Engineer: How does a nanobody grip a site made largely of strands, where exposed backbone needs hydrogen-bond partners and greasy side chains lie among charged ones? The target is vacuolar protein sorting-associated protein 16 like, from Dissostichus eleginoides, possibly a single domain of it.

Target: MSFITANWNPLGEAFYRSWKSGPVVQVGWTVSDELLLVQEDGSVLIYDVFGTFKRHFSMGQEVVQSQVLEAQVFHSPYGTGVAIVTGSSRFTLATNIDDLKLRRLPEVPGLGPQSGSIVHMSVSFSYKYLALFTETGHLWDRPLHLQVSDQLGA

Starting nanobody: QVQLQESGGGLVQAGGSLRLSCAASGRTLSIVDMAWFRQTPGKEREFVAAILWSTGKTLYADSVKGRLTISRGNAKNTVSLQMNVLKPDDTAVYYCAALIEYGDESIEYWGQGTQVTVSS

Co-folded model of the target and the binder:
């Protein structure tokens, strides 16, 4: 698979980068105008607007086995976040990529093998809700509790 | 309480080699990945290399591919960075980072950094 990093710069040039590091599930932008890629194995890769690879982090050990089905890059007062859902229908949230803490979200009641694969996921503009759609039908949105980890403490 | 300790930094001639090591200590650890970053004065910290703990998958910044190699160290919870054919541009403070899993949360930890200086 290949991708092209292209942006509007003062010289009118586009930047090109050949991609060979495995399947990409989602592409998004950080609040700092960096390109964020989510791979099937849960790797998150961040490039600047010039295509320079800036950093990597993982969305957890479990995701390596179950693989990412859908991902969403979102923005909140806490920064740039990433939400993923896996083939095992588990959800993991990074609320701020610049102060990385990952949190598995509670399972969605009623979501299971009979629901089919999740085919779309979206974080609401207010960052308070996560919408899910499956191949068999429409699921209700769920609250996205960005501050829950602060209440748990150490 | 995870603590990361880097070692192996120092002064080296251009074209030379260094081996950095980072050990994660603390209570029982479930490591998701470990990584090296570097920072030069006046610049933002930049990614160098990472290794995913469960699979051994490695990732490298383009500027270091073929010259630097990340691997698990000989000791438990240790990562190494073999640095070959060093250039003056590789001069930086090198930081170790680890993403550690605790139940349903994972937290990123950083070391204190070790200086690498490459002279002409």
């Amino acid at each position: 698979m290949s991708f092209i990093t292209a942006n509007w710069n003062p010289l009118g040039e586009a930047f090109y980068r050949s991609w060979k590091s495995g399947p990409v599930v989602q592409v998004g932008w950080t609040v700092s105008d960096e390109l964020l890629l989510v791979q099937e194995d849960g790797s998150v890769l961040i490039y600047d607007v010039f295509g320079t690879f800036k950093r990597h982090f993982s969305m957890g050990q479990e995701v390596v086995q179950s693989q990412v089905l859908e991902a969403q890059v979102f923005h909140s007062p806490y920064g740039t976040g990433v939400a993923i859902v896996t083939g095992s229908s588990r959800f993991t949230l990074a609320t701020n990529i610049d102060d990385l803490k990952l949190r598995r979200l509670p399972e969605v009641p009623g979501l299971g093998p009979q629901s089919g694969s999740i085919v779309h996921m979206s974080v609401s503009f207010s960052y308070k809700y996560l919408a899910l759609f499956t191949e068999t039908g429409h699921l209700w949105d769920r609250p996205l509790h960005l501050q829950v980890s602060d209440q748990l403490g150490a | 309480q995870v603590q990361l300790q880097e070692s192996g930094g120092g002064l080296v001639q251009a074209g030379g080699s260094l081996r950095l090591s980072c050990a994660a200590s603390g209570r029982t650890l479930s490591i998701v990945d470990m990584a090296w970053f570097r920072q030069t004065p006046g610049k933002e910290r930049e990614f160098v290399a990472a290794i995913l703990w469960s699979t051994g998958k490695t990732l490298y910044a383009d500027s270091v591919k073929g010259r630097l190699t990340i691997s698990r160290g000989n000791a438990k919870n240790t990562v190494s960075l073999q640095m070959n054919v060093l250039k003056p541009d590789d001069t930086a403070v090198y930081y170790c980072a680890a993403l550690i899993e605790y139940g349903d949360e994972s937290i990123e930890y950083w070391g204190q950094g070790t200086q690498v200086t490459v002279s002409s």

Analyst: It has to match both backbone and side chains. CDR3 runs along target Leu100, Leu102 and Arg104, CDR1 meets target Ser58 and Gln61, and CDR2 reaches target Asp41. All structures and effects on binding here are computed, not measured. Numbering is sequential along each chain, not an antibody scheme, and residues are the binder's unless marked as the target's.

Engineer: Take L52P+D104A first. Leu52 grazes target Asp41, Ser43 and His56, while Asp104 holds target Arg104 through packing, a salt bridge and a backbone hydrogen bond.

Analyst: Predicted binding is much weaker, and no reliable pose emerges. Alanine cannot form the salt bridge, and proline may distort CDR2. Either could be responsible.

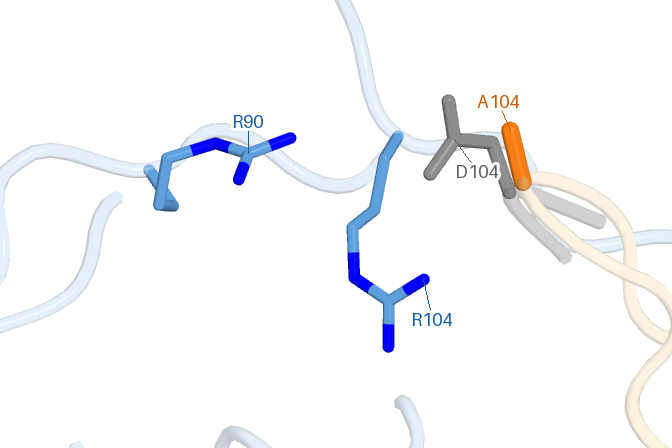
D104A is laid onto the earlier pose, with the old side chain gray, the new one orange, and target Arg90 and Arg104 blue. Only one of the repeated predictions is pictured each time, with dashes for its possible hydrogen bonds; the text counts only contacts that most of the models share.

Engineer: What about T55Y+S106Q? Thr55 in CDR2 brushes target Val64, and Ser106 in CDR3 rests against target Leu102, their backbones hydrogen-bonded.

Analyst: The pair is predicted to be very harmful, leaving the nanobody's placement uncertain. Both side chains grow, so crowding is plausible, particularly where the backbones meet.

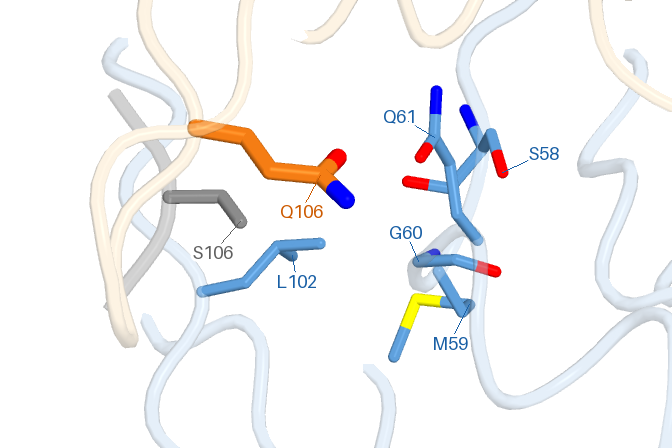
S106Q is shown with target Ser58, Gln61 and Leu102.

Engineer: And E101H+G103H, in CDR3? Glu101 hydrogen-bonds to target Gln61 and pairs with the charge of target Arg104, which Gly103 just reaches.

Analyst: Predicted affinity is far lower, with no dependable contacts to read. An acid disappears beside an arginine, and replacing glycine may restrict the loop, but the effects cannot be separated.

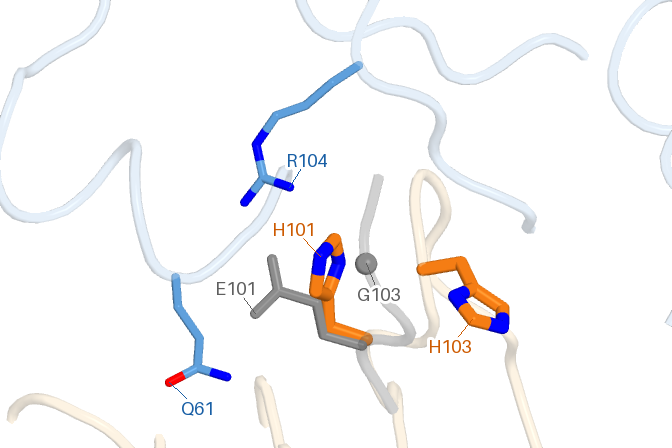
E101H+G103H is overlaid on the earlier pose beside target Gln61 and Arg104.

Engineer: D33T comes alone. Asp33 in CDR1 hydrogen-bonds to the backbone of target Ser58.

Analyst: This mutant is predicted to bind far more weakly and has no convincing pose. Threonine can hydrogen-bond too, but probably lacks the reach or charge that suits aspartate to this spot.

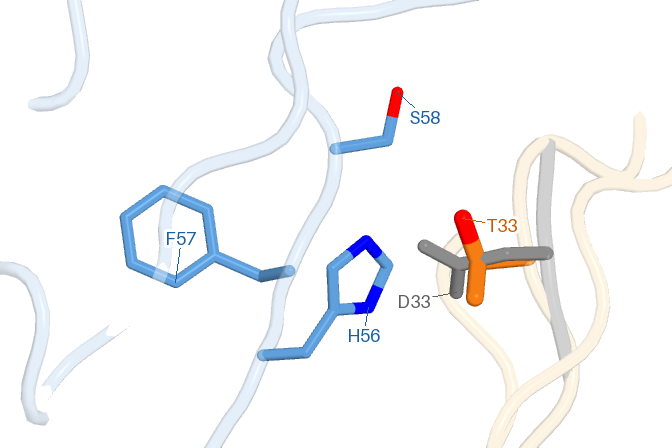
D33T is placed on the earlier pose near target His56, Phe57 and Ser58.

Engineer: How does E105L+S106N fare? Glu105 skims target Leu102, Arg103 and Leu152, and Ser106 has its backbone bond to target Leu102.

Analyst: Predicted binding is much weaker, and the arrangement is unresolved. Position 106 again gains bulk, which may pry the backbones apart, though trading the neighbouring acid for leucine could also matter.

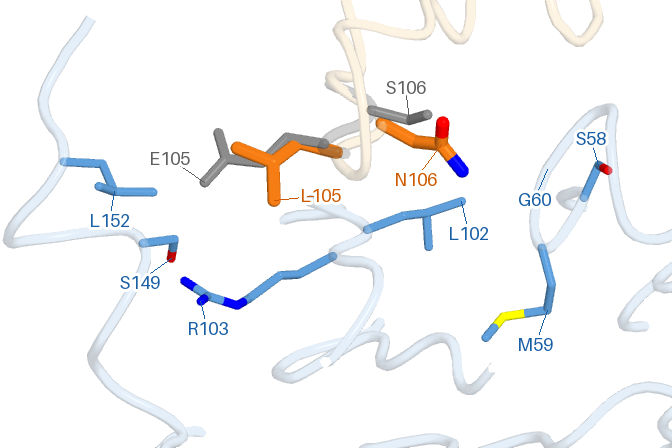
E105L+S106N is laid onto the earlier pose with target Leu102, Arg103 and Leu152.

Engineer: Consider L52M+E108Q. Leu52 has only glancing contacts, including target His56. Glu108 in CDR3 lies against target Leu100 and shares a backbone hydrogen bond with it.

Analyst: Predicted affinity is higher, and this becomes the running best. Met52 settles against target His56. Gln108 stays on target Leu100 but loses the backbone bond, while Glu105 gains a salt bridge to target Lys101. The gain may come from the packing or from a shift in CDR3; neither mutation can take sole credit.

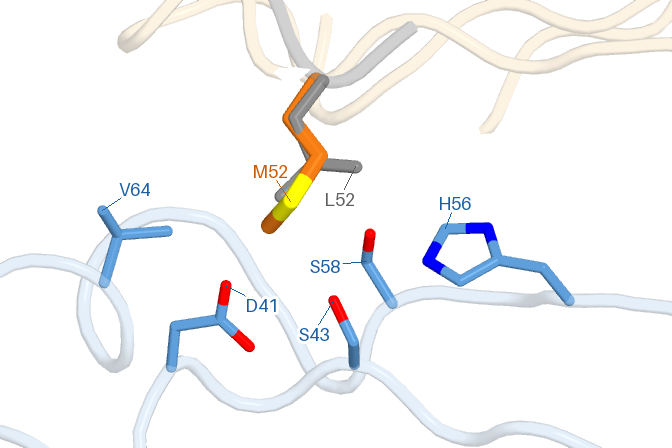
L52M appears with target Asp41, Ser43 and His56.

Engineer: From there, what does L99Y+D104Q do? Leu99 in CDR3 nestles against target Leu100 and Leu102, and Asp104 still holds target Arg104.

Analyst: It is predicted to be very harmful, with no trustworthy pose. Tyrosine may fit poorly among the leucines, and neutral glutamine cannot replace a salt bridge.

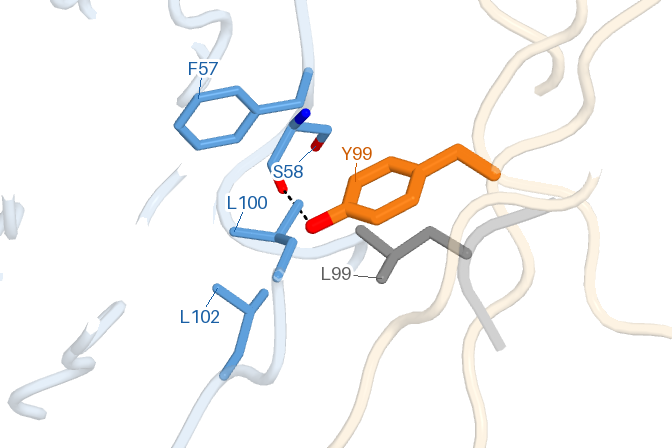
L99Y is shown with target Phe57, Leu100 and Leu102.

Engineer: And D33S+M52L? Asp33 now hydrogen-bonds to both the backbone and side chain of target Ser58, while Met52 leans on target His56.

Analyst: Predicted affinity is much lower, and the contacts are uncertain. Leu52 was compatible with a defined interface in the starting design, so suspicion falls mainly on losing Asp33, as in D33T.

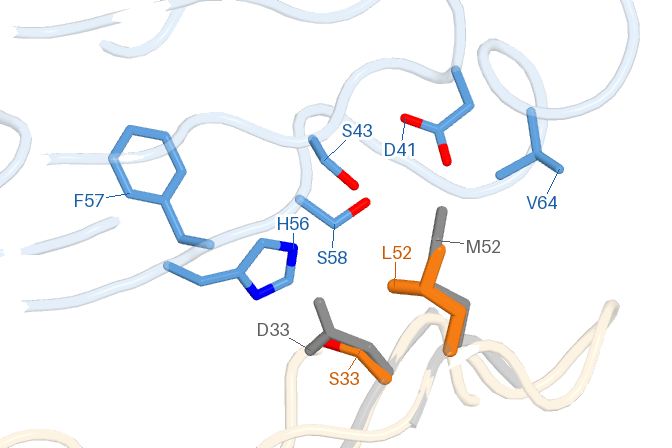
D33S+M52L appears with target His56, Phe57 and Ser58.

Engineer: What happens with V32Y+A50D? Val32 in CDR1 sits against target Gly60 and Gln61, and Ala50 in CDR2 lightly meets target His56.

Analyst: The mutant is predicted to bind far more weakly and cannot be placed reliably. A large ring may not fit where valine sits, or the new aspartate may be buried without a partner.

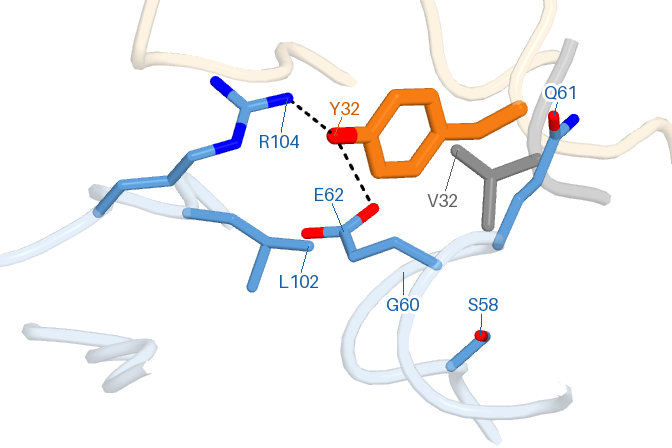
V32Y is shown near target Gly60, Gln61 and Glu62.

Engineer: Take K57Q+E101D. Lys57 in CDR2 hydrogen-bonds to target Gln39 and forms a salt bridge with target Asp41. Glu101 forms one with target Arg104.

Analyst: Predicted binding is far weaker, without a clear pose. Glutamine removes a positive charge, and aspartate keeps a negative one but shortens its reach. Either could upset charge pairing.

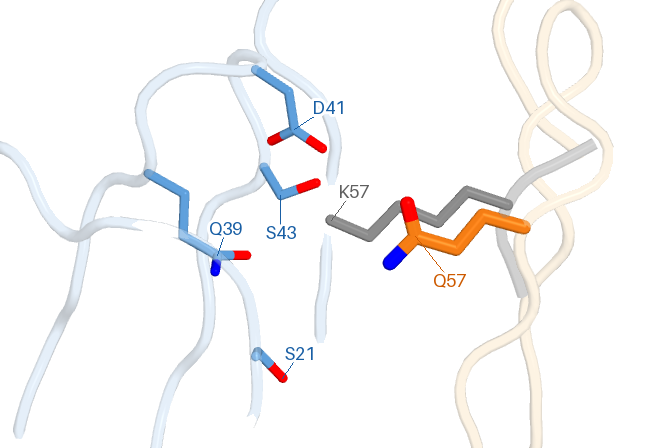
K57Q appears with target Gln39, Asp41 and Ser43.

Engineer: What of M52V alone, replacing the methionine that rests on target His56?

Analyst: It is predicted to bind more tightly, so Val52 joins Gln108 in the running best. Valine only brushes target Ser43, His56 and Ser58, so the contacts don't explain the gain. Perhaps its compact, branched side chain steadies CDR2.

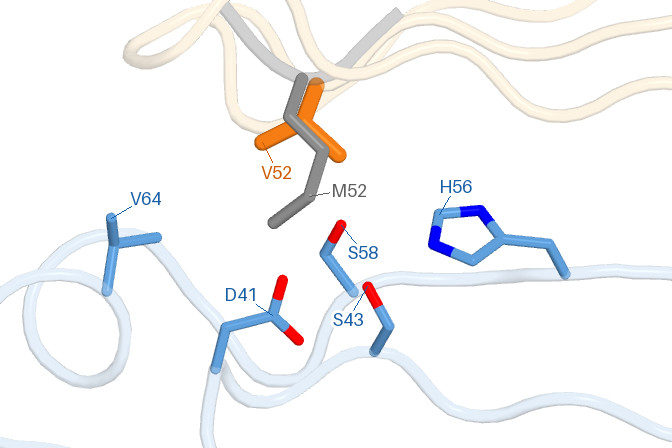
M52V is shown with target Ser43, His56 and Ser58.

Engineer: And E101W+Y102F? Here Glu101 engages target Gln61 and Arg104, while Tyr102 lies against target Leu152.

Analyst: Predicted affinity is lower. Trp101 presses against target Leu102 and Arg104 without the former polar bonds, and Phe102 has no lasting contact. Asp33 loses its bond to the side chain of target Ser58, and Asp104 loses its salt bridge. Val32, Leu99 and Ser106 gain contacts, but these apparently fail to compensate.

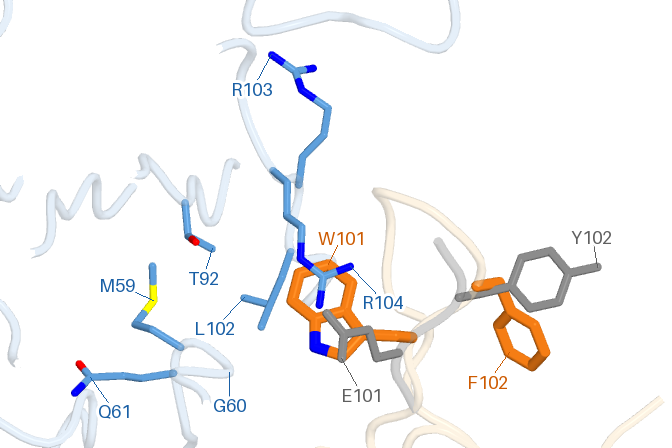
E101W+Y102F appears with target Gln61, Leu102 and Arg104.

Engineer: How about S30D+L99Y? Ser30 in CDR1 hydrogen-bonds to target Gln61, and Leu99 touches target Leu100.

Analyst: This pair is predicted to be very harmful, and no credible pose results. Both mutants containing Tyr99 fare alike, suggesting the ring is unwelcome, although neither isolates it.

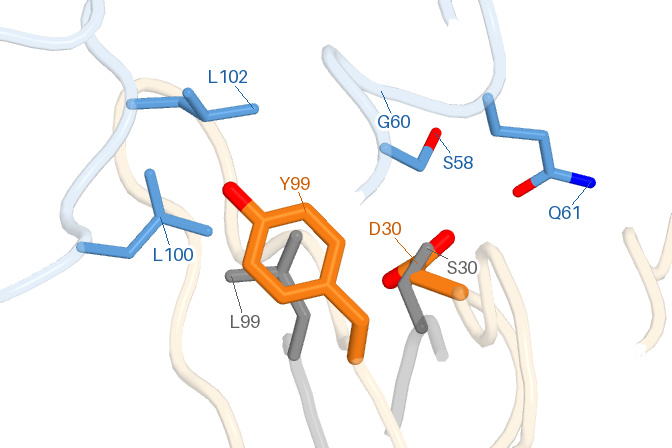
S30D+L99Y is shown with target Gln61, Leu100 and Leu102.

Engineer: T28N changes a CDR1 threonine with no persistent target contact. What follows?

Analyst: It is predicted to be harmless, with no clear gain, so the running best stands. Asn28 makes no lasting contact either, which probably explains the tolerance. Elsewhere, Asp62 gains a hydrogen bond to the backbone of target Phe53, and Leu99 meets target Leu102.

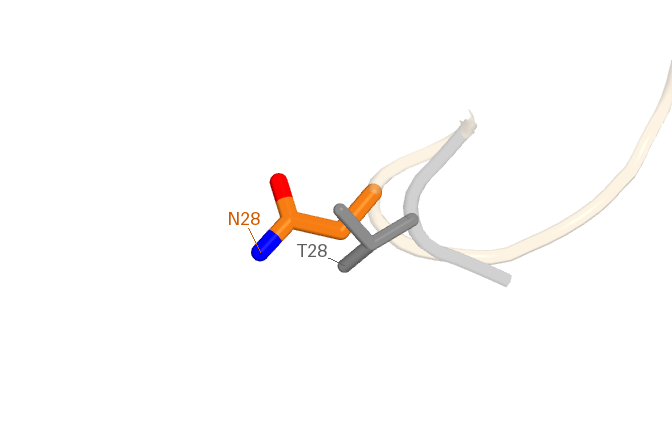
T28N is shown with no target residue near enough to draw.

Engineer: What about S54A+T55S? Both CDR2 residues only graze target Val64, in a helix.

Analyst: Predicted binding is stronger, and both mutations enter the running best. Ala54 now packs against target Val64, Ser55 still just grazes it, and Leu99 picks up target Leu102. A methyl group plausibly suits valine better than a hydroxyl does, though the credit belongs to the pair.

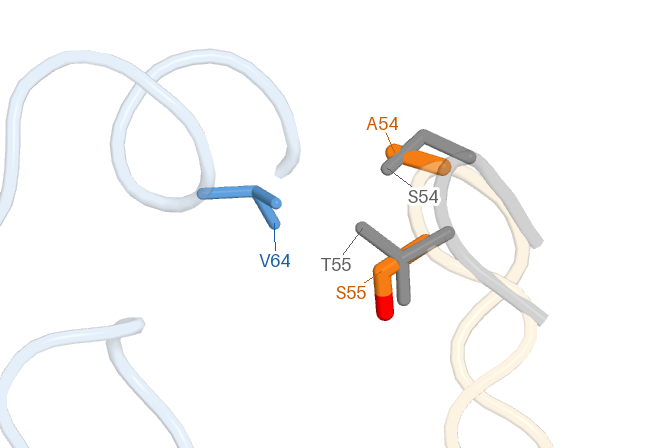
S54A+T55S appears beside target Val64.

Engineer: Consider S30R+S106A. Ser30 hydrogen-bonds to target Gln61, and Ser106 remains paired with target Leu102.

Analyst: Predicted affinity is about unchanged, and neither mutation is kept. Arg30 only skims target Gln61, while Glu101 gains packing and a hydrogen bond there, possibly compensating. Ala106 preserves the packing and backbone bond with target Leu102, suggesting that serine's hydroxyl is dispensable.

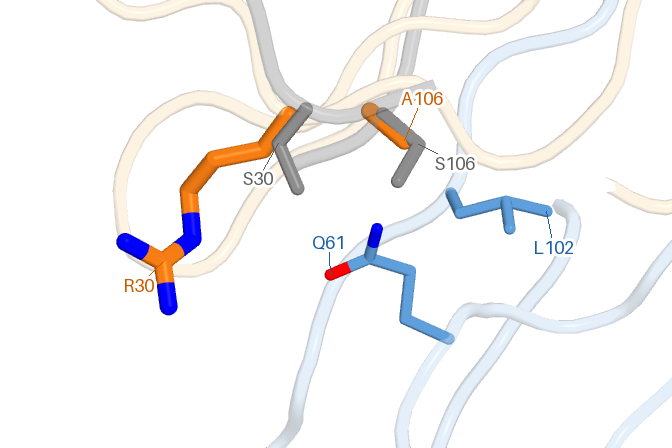
S30R+S106A is shown with target Gln61 and Leu102.

Engineer: And I31H+S106V? Ile31 in CDR1 has slight contact with target Gln61, and Ser106 lies along target Leu102.

Analyst: The mutant is predicted to bind much more weakly, with its placement in doubt. Valine's branch may crowd the paired backbones, consistent with the glutamine and asparagine mutants, but His31 could contribute.

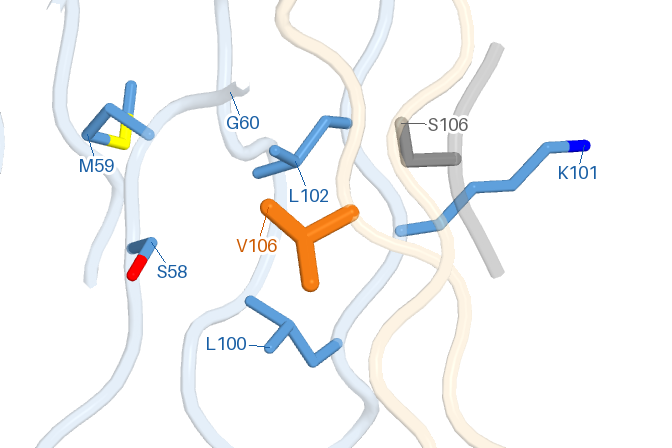
S106V is overlaid on the earlier pose near target Leu100, Lys101 and Leu102.

Engineer: What does T28N+S106A give? Thr28 has no regular partner, and Ser106 has target Leu102.

Analyst: Predicted binding is essentially the same, so the running best stays. Asn28 remains free, Ala106 keeps serine's contacts, and Glu101 again gains contacts with target Gln61. Small size seems to be what position 106 needs.

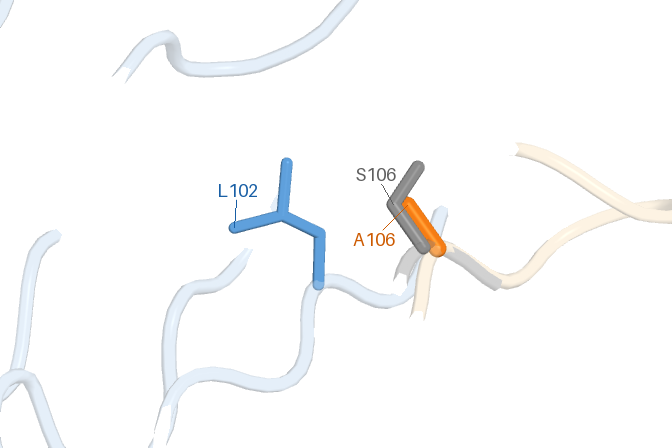
S106A appears beside target Leu102.

Engineer: Which design comes out best overall?

Analyst: The one carrying L52V+S54A+T55S+E108Q. Its modelled interface is confident, and it is predicted to bind far more tightly than the starting nanobody.

Final sequence: QVQLQESGGGLVQAGGSLRLSCAASGRTLSIVDMAWFRQTPGKEREFVAAIVWASGKTLYADSVKGRLTISRGNAKNTVSLQMNVLKPDDTAVYYCAALIEYGDESIQYWGQGTQVTVSS

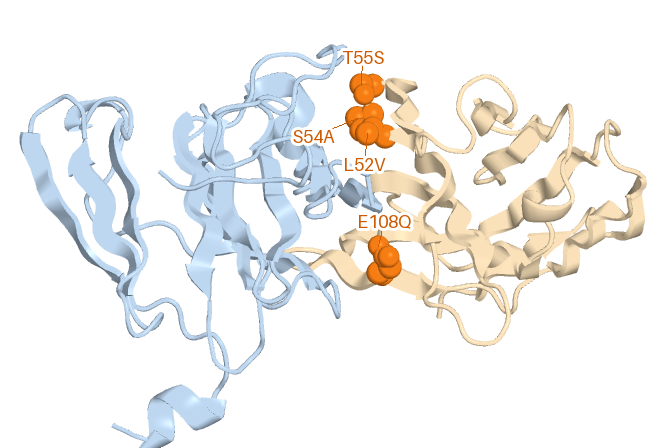
The whole complex shows the target in pale blue and the binder in pale orange, with side chains changed from the start as orange spheres.

Engineer: So what does this target want from a binder?

Analyst: The predictions favor a CDR3 that pairs backbones with the target strand, Asp104 with target Arg104 and a small serine or alanine at 106 with target Leu102. Leu99 and Gln108 cover target Leu100. Charges are complementary: Asp104 faces target Arg104, Glu105 target Lys101, Lys57 target Asp41, and framework Asp62 target Arg17.

Single mutations give the clearest evidence, favoring aspartate over threonine at 33, opposite target Ser58, and valine over methionine at 52. Modest nonpolar side chains also appear to fit, with Val32 against target Gly60 and Gln61, and Ala54 against target Val64. Phe47 and Leu59 cover target Phe53 and His56, though no mutant tests them. Positions 28 and 30 tolerate at least some change.

With the caution that most mutations come in pairs, the predictions favor keeping Lys57, Glu101 and Asp104, and avoiding proline at 52, tyrosine at 32 or 99, and side chains larger than serine at 106.